The target was the Chenopodiaceae protein annotated as inactive protein RESTRICTED TEV MOVEMENT 1-like, possibly a single domain of it.

Target sequence: MDDSKTTSSTLIKLGPGGSSSSGDDAWDEQRKITQIFISYGKYSVTSLQFQYKEGGKLALSPVYGNSKHDSPKFSTITLKDYTEYITGLTGYCTGRLGFGFGLCNDEEEYTWISSFTIETNKRKYGPFGHPGQKSRSGDDTFEFQIGPGNQFGGFYGSFGCVPVQSGIDHEVALTSIGVYLKPS

Starting minibinder, 68 residues: MARRRRRRARRVRVTIPGPPGEIDIEISAPNASVEIIDPNNPPIRLDLGDITAEELERLIREALRRRR

Predicted starting complex, target first:
């Protein structure tokens, strides 16, 4: 393998599950992930952070989403030894009507990720959050399978402020998530 | 502004033999897309509601052939 010249790699971006709005904070993690740190509550995922390997050294990504870590639940995925790799991502979306910024009659439909599950060649991790019921149309679910070939190339997504509780209290939540596939 | 368009979830499966390994993708999501990103060419974005599995396979194969 010639690892000195990797600048011409093709990348396939799948997704996202969910959707982002103007003003959401986009994030992207394409380095080699070794751990995933997930904060979540009853109806949402509130932060993500990744440990990754780069140049033979372990490092941490920024915290994406709510950096206060005040969510009720926290989980860590550790990819066991170098033979465990991500093969899939599934999850659920949920929604609520709420007022956006502006006039009081401008209710908007907000959607966000209520839970997701990460699949590897060895096991499933999750769900993180509360999975919903699959709707008749499939509008509430997403599934990305990227095969057994160890071609996972990273995650991407967005966080935004959404009305996860009744009323007008908007909180930071994961609004979209997708995967990269890096063919070798 | 209210959402004007909803897409039904579609399931698309693509299997492409390739060196060194097989590409095997299965996607199911409403309003999802596939974006093929090549540092030497503009990205190609494909909405799943608008294409077939065969067309997606062809475009991925072409992108992989060009990147040498």
């Amino acid at each position: 393998m010639d690892d000195s010249k990797t600048t011409s790699s093709t990348l396939i971006k799948l997704g996202p599950g969910g959707s982002s709005s103007s003003g959401d904070d986009a994030w992207d993690e394409q380095r080699k992930i070794t751990q995933i740190f997930i904060s979540y509550g009853k109806y949402s995922v509130t932060s993500l952070q990744f440990q990754y390997k780069e140049g033979g050294k372990l490092a941490l990504s920024p915290v994406y989403g709510n950096s206060k870590h005040d969510s009720p639940k926290f989980s860590t995925i550790t990819l066991k030894d170098y033979t465990e790799y991500i093969t899939g991502l599934t999850g659920y979306c949920t929604g609520r009507l709420g007022f956006g910024f502006g006039l009081c009659n401008d209710e908007e439909e907000y959607t966000w990720i209520s839970s997701f599950t990460i699949e590897t060649n060895k096991r499933k991790y999750g769900p993180f959050g509360h999975p919903g019921q699959k709707s008749r149309s499939g509008d509430d679910t997403f599934e990305f399978q990227i095969g057994p070939g160890n071609q996972f190339g990273g995650f991407y997504g967005s966080f935004g402020c959404v009305p996860v509780q009744s009323g007008i209290d908007h909180e930071v939540a994961l609004t979209s998530i997708g995967v990269y596939l890096k063919p070798s | 502004m209210a959402r004007r368009r909803r897409r039904r979830a579609r399931r698309v499966r693509v299997t492409i033999p390739g060196p060194p390994g097989e590409i095997d993708i299965e996607i199911s999501a409403p309003n999802a897309s596939v974006e093929i990103i090549d540092p030497n060419n503009p990205p190609i974005r494909l909405d799943l509601g608008d294409i077939t599995a065969e067309e997606l396979e062809r475009l991925i194969r072409e992108a992989l052939r060009r990147r040498r």

The site comprised the target strands Leu11–Leu14 and Thr141–Gln145, neighbouring loops, and the C-terminal region around Leu181 and Pro183. The binder met it with its second and third strands and its helix. All structures and binding effects were computational predictions, and none was measured.

## Step 1

I27W, S33L and I37H were introduced together. Binder Ile27 had rested against target Leu14 and Phe144, Ser33 had hydrogen-bonded to target Gly15, and Ile37 had paired with the backbone of target Leu11 while contacting Leu11 and Lys13. The variant was predicted to perform far worse than the starting design. It could not be placed reliably, and no single swap could be blamed.

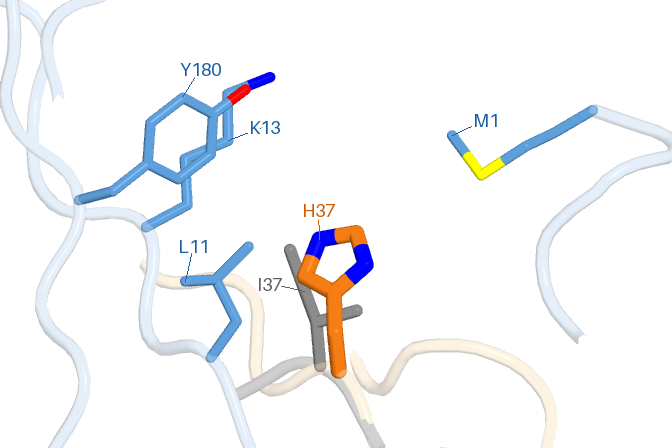
I37H near target Leu11, Lys13 and Tyr180, with the old side chain gray, the new one orange and target residues blue. Only one of the repeated predictions is pictured each time, with dashes for its possible hydrogen bonds; the text follows the consensus of the predictions, so the two can differ.

## Step 2

V34W replaced a third-strand valine that lay against target Leu14. The computed verdict was a large loss. No dependable binding mode emerged, possibly because the bulky indole could not fit where the strands met.

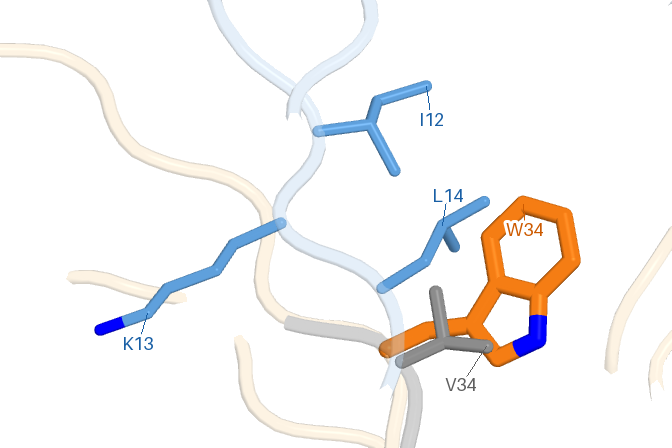
V34W beside target Ile12, Lys13 and Leu14.

## Step 3

R67M altered a binder loop residue that only grazed target Ser8, Thr10, Pro183 and Ser184. The binder was expected to bind about as tightly as before. Methionine settled against target Ser9 and Thr10, but these small polar residues probably offered little hydrophobic surface to bury. The swap was not kept.

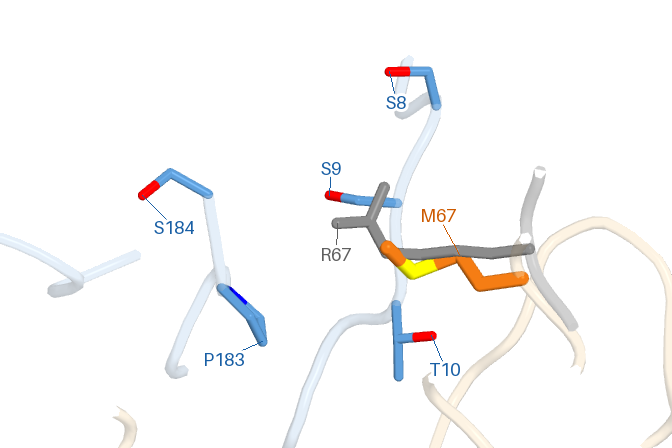
R67M among target Ser8, Ser9, Thr10, Pro183 and Ser184.

## Step 4

E22S shortened a second-strand residue whose backbone hydrogen-bonded to target Gln151. The swap was predicted to be neutral for binding and was set aside. Serine kept the bond, suggesting that the glutamate side chain had contributed little.

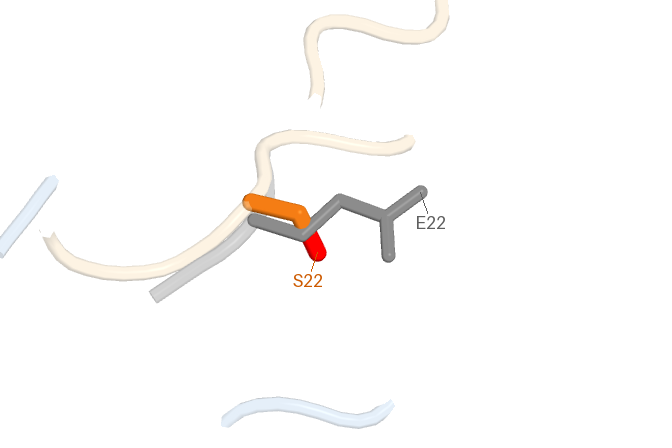
E22S, with no target residue close enough to be drawn.

## Step 5

S28A removed the hydroxyl from a binder residue that shared backbone hydrogen bonding with target Glu143. Predicted affinity rose, and this variant became the best design so far. Alanine retained the same pairing, so the contacts did not explain the gain.

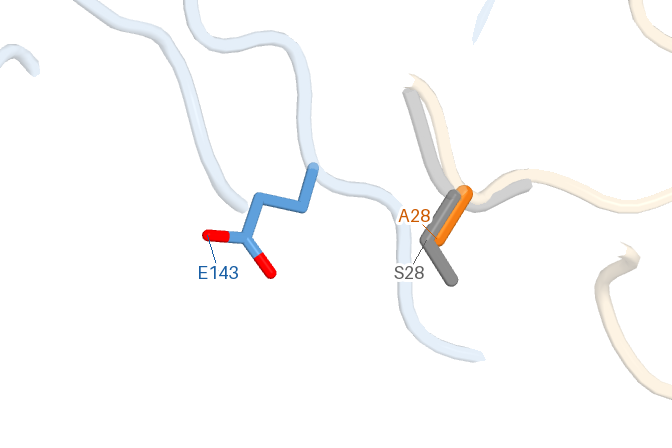
S28A opposite target Glu143.

## Step 6

I25V, I27L and R61E were combined. Binder Ile25 had contacted target Ile12, Leu14 and Leu181, and Ile27 target Leu14 and Phe144, while Arg61 in the helix had no stable partner. The variant fell far below the best design so far in the predictions. Its placement was unreliable. Reshaping both isoleucines may have spoiled the hydrophobic fit, although the charge reversal could also have contributed.

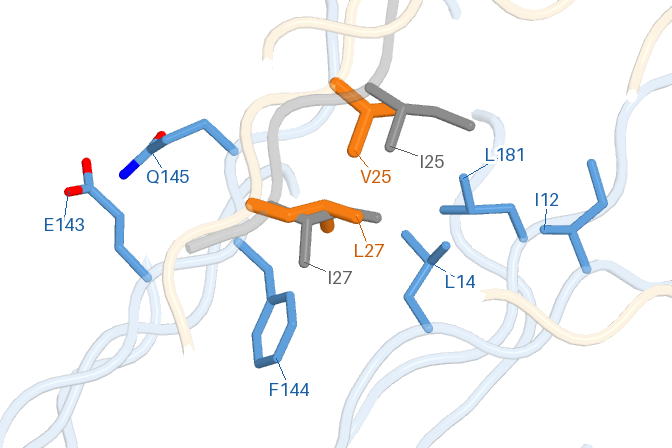
I25V and I27L near target Ile12, Leu14, Phe144 and Leu181.

## Step 7

This step made R3S, E26N, I60W and R67H. Binder Arg3 had no lasting contact, Glu26 had paired with and leaned on target Gln145, Ile60 had touched target Ile12, and Arg67 had hydrogen-bonded to the backbone of target Ser184. The computed result was a loss.

The binder shifted. Its Trp60 reached target Ile12, Gln151, Leu181 and Pro183, and His67 met Pro183. However, Asn26 lost the backbone bond, and binder Ile23 and Ile37 lost side-chain contact with target Pro183 and Leu11, respectively. The added helix contacts may have come at the expense of the strands.

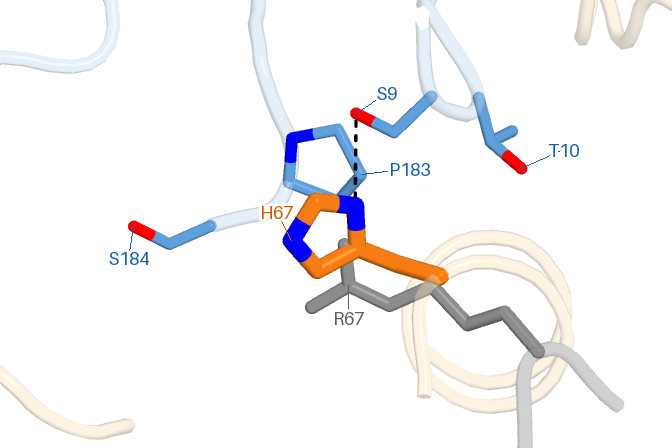
R67H near target Ser9, Thr10, Pro183 and Ser184.

## Step 8

A63F enlarged a helix residue that had only brushed target Thr10. With it, the binder was expected to bind much less tightly. The ring lay against Thr10, but binder Ile60 lost target Ile12. In this background, the new contact was perhaps a poor exchange for a hydrophobic one.

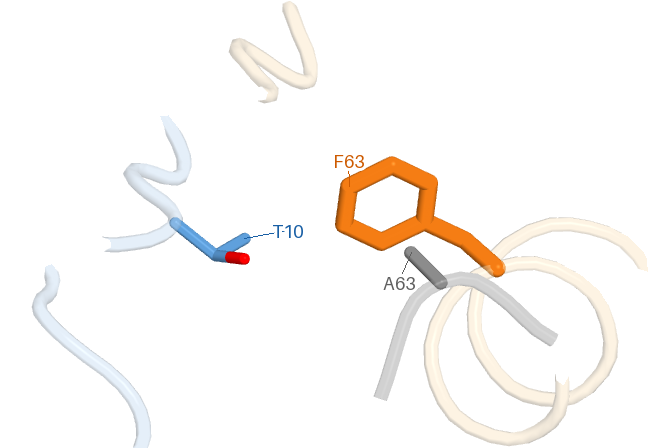
A63F beside target Thr10.

## Step 9

R11Y, E22D, A29K and I37L came together. Binder Arg11 had formed a salt bridge with target Glu143, Glu22 had skimmed target Gln151, Ala29 had sat against target Phe142 and Phe144, and Ile37 had engaged target Leu11 and Lys13. The set was predicted to be strongly unfavorable for binding. No trustworthy complex was obtained. Losing the salt bridge and placing a long, charged lysine against aromatic residues were plausible causes, neither tested alone.

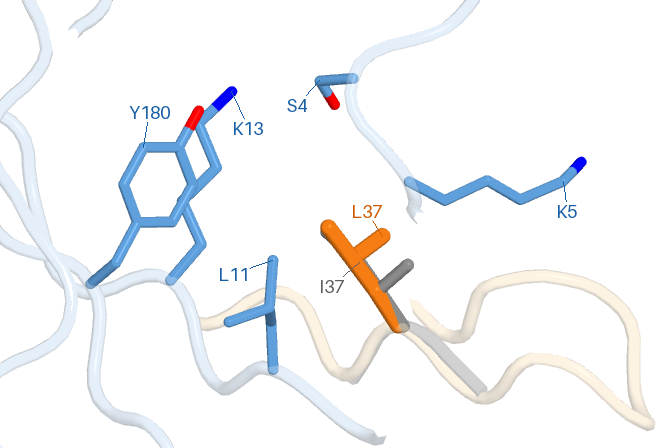
I37L near target Leu11, Lys13 and Tyr180.

## Step 10

E26T changed the binder residue that paired with target Gln145 and rested against it. Modelled affinity increased, and the swap was carried forward. Threonine preserved both interactions, and binder Arg67 gained contact with target Pro183. Threonine's β-branched side chain suits strands and may have steadied the pairing, while also removing a negative charge near target Glu143.

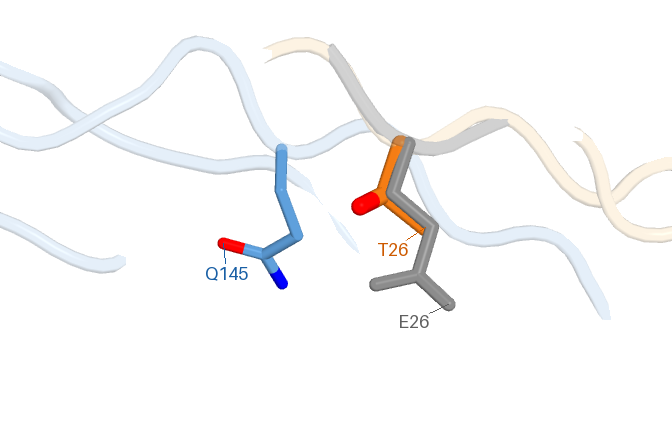
E26T opposite target Gln145.

## Step 11

P20D, I23V, D24T and S33T were applied together. Binder Pro20 had grazed target Ser184, Ile23 had contacted target Pro183, and Asp24 and Ser33 had hydrogen-bonded to the backbones of target Gly147 and Gly15, respectively. The variant was predicted to outperform the best design so far and replaced it.

Binder Asp20 had no steady partner, Val23 moved to target Pro148, Thr24 lost its backbone bond, and Thr33 kept its bonds. Binder Pro19, Ile25 and Leu64 gained target Gln151, Ile146 and Thr10, respectively, while several contacts lapsed, including that of Ile25 with target Leu14. The strand-favoring threonines may have helped, but no swap was isolated.

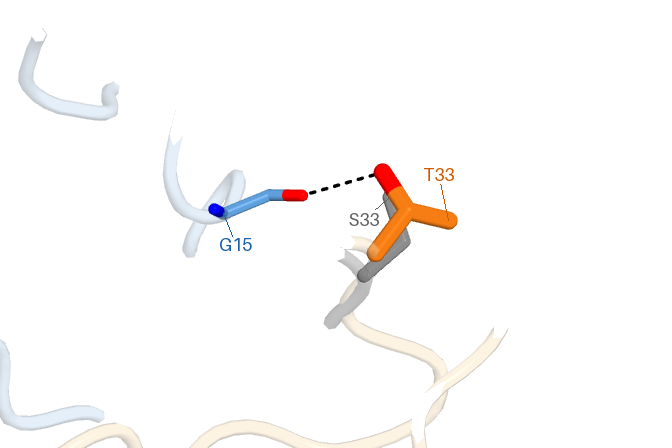
S33T beside target Gly15.

## Step 12

The swaps were G18A, I27V and N40D. Binder Gly18 had lightly touched target Gln151 and Ser184, Ile27 had rested on target Leu14 and Phe144, and Asn40 had no regular partner. The predicted verdict was a loss. Val27 kept both neighbours but may have filled the space less completely. Binder Pro19 and Val23 also changed partners, leaving target Gln151 and Pro148, so the cause remained uncertain.

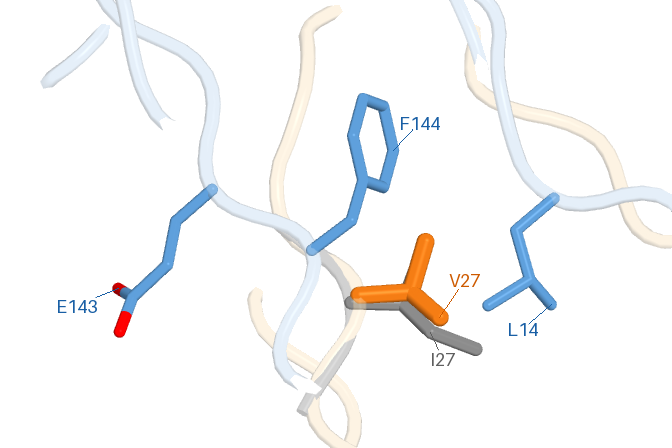
I27V near target Leu14, Glu143 and Phe144.

## Step 13

V23I, T24D, T26E and A28S restored starting residues along the second strand. Binder Val23 had contacted target Pro148, Thr24 had skimmed target Gln145–Gly147, and Thr26 and Ala28 had paired with target Gln145 and Glu143. The binder was expected to bind less tightly.

Both pairings survived, but binder Glu26 sat close to target Glu143, where like charges probably repelled. Binder Ile23 now met target Gln151, and Arg67 lost its bonds to the target's C-terminal backbone. The result agreed with steps 5 and 10.

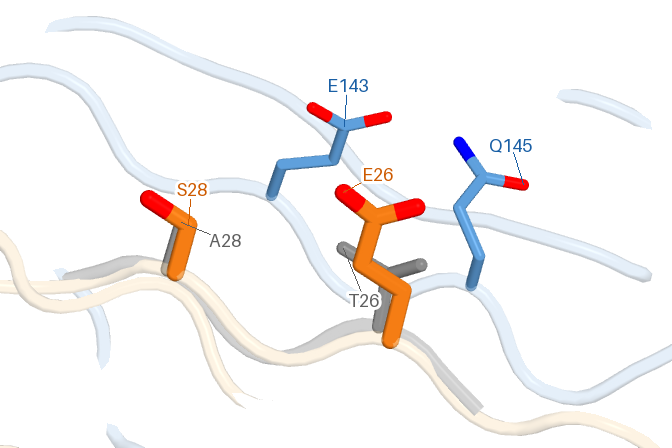
T26E and A28S opposite target Glu143 and Gln145.

## Step 14

E22P, I36L and A63F were combined. Binder Glu22 had no persistent contact by this stage, Ile36 had brushed target Thr10 and Leu11, and Ala63 had brushed Thr10. The combination was predicted to be favorable for binding and was adopted.

Binder Pro22 stayed free of the target, Leu36 reached target Ile12, Phe63 lay against target Thr10, and Ile37 gained contact with target Lys13. Binder Leu64 left Thr10 and, as in step 8, Ile60 lost Ile12. This time Leu36 may have compensated by covering Ile12, although the rest of the binder had also changed since that step.

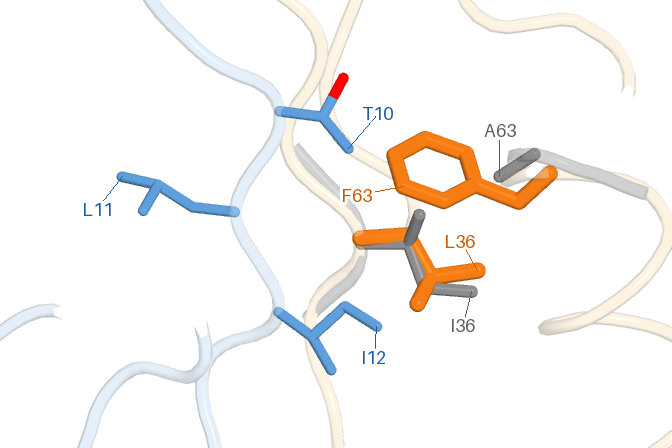
I36L and A63F near target Thr10, Leu11 and Ile12.

## Step 15

R3K exchanged basic residues at a binder loop position with no consistent target contact. Predicted affinity held about level, and the swap was not retained. Lysine also found no partner, as might be expected away from the interface, although binder Arg67 picked up target Thr10.

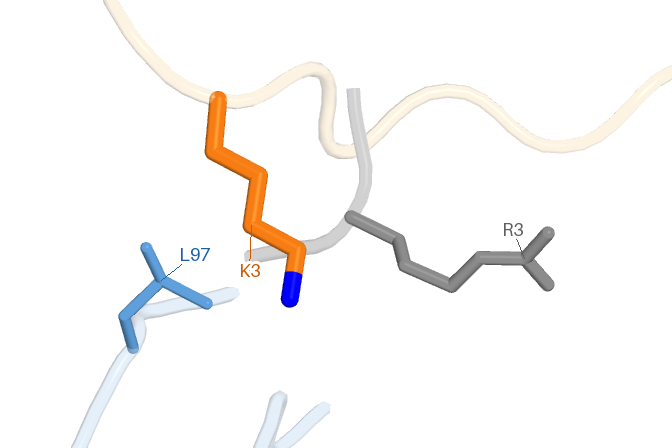
R3K with target Leu97, the old binder laid onto the new pose.

## The final design and what the target favored

The best design overall came from step 14 and carried P20D, E22P, I23V, D24T, E26T, S28A, S33T, I36L and A63F. It was predicted to bind far better than the start, with a confidently modelled interface.

Final sequence: MARRRRRRARRVRVTIPGPDGPVTITIAAPNATVELIDPNNPPIRLDLGDITAEELERLIREFLRRRR

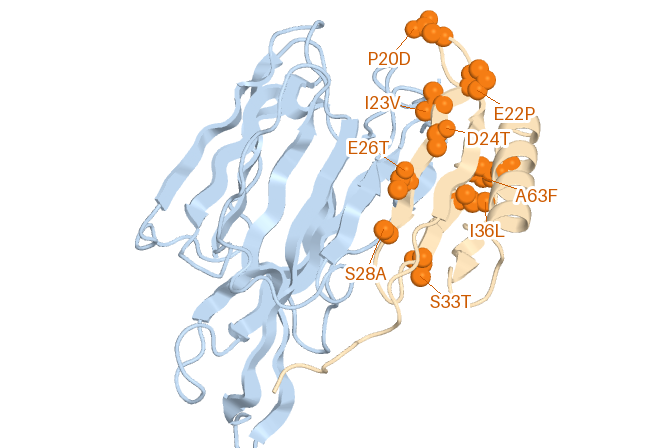
The final complex, with the target pale blue, the binder pale orange and side chains that differ from the start as orange spheres.

The predictions favored a binder that paired with both target strands: Thr26 and Ala28 with target Gln145 and Glu143, and Thr33, Glu35 and Ile37 with target Gly15, Lys13 and Leu11. Single swaps supported threonine over glutamate at position 26 and alanine over serine at 28.

Aliphatic side chains at binder Ile25, Ile27, Ala29, Val34 and Leu36 covered the hydrophobic surface of target Ile12, Leu14, Phe142, Phe144 and Leu181. Binder Arg11 supplied a positive charge opposite target Glu143, and Leu64 rested on target Pro183. The side chains at binder positions 3, 22 and 67 appeared more tolerant.

The predictions argued against tryptophan at binder position 34, an acidic side chain near target Glu143, and added helix bulk that left target Ile12 uncovered. Every variant that replaced binder Ile27 or Ile37 also fared worse, though always alongside other swaps, so keeping both isoleucines was the cautious choice.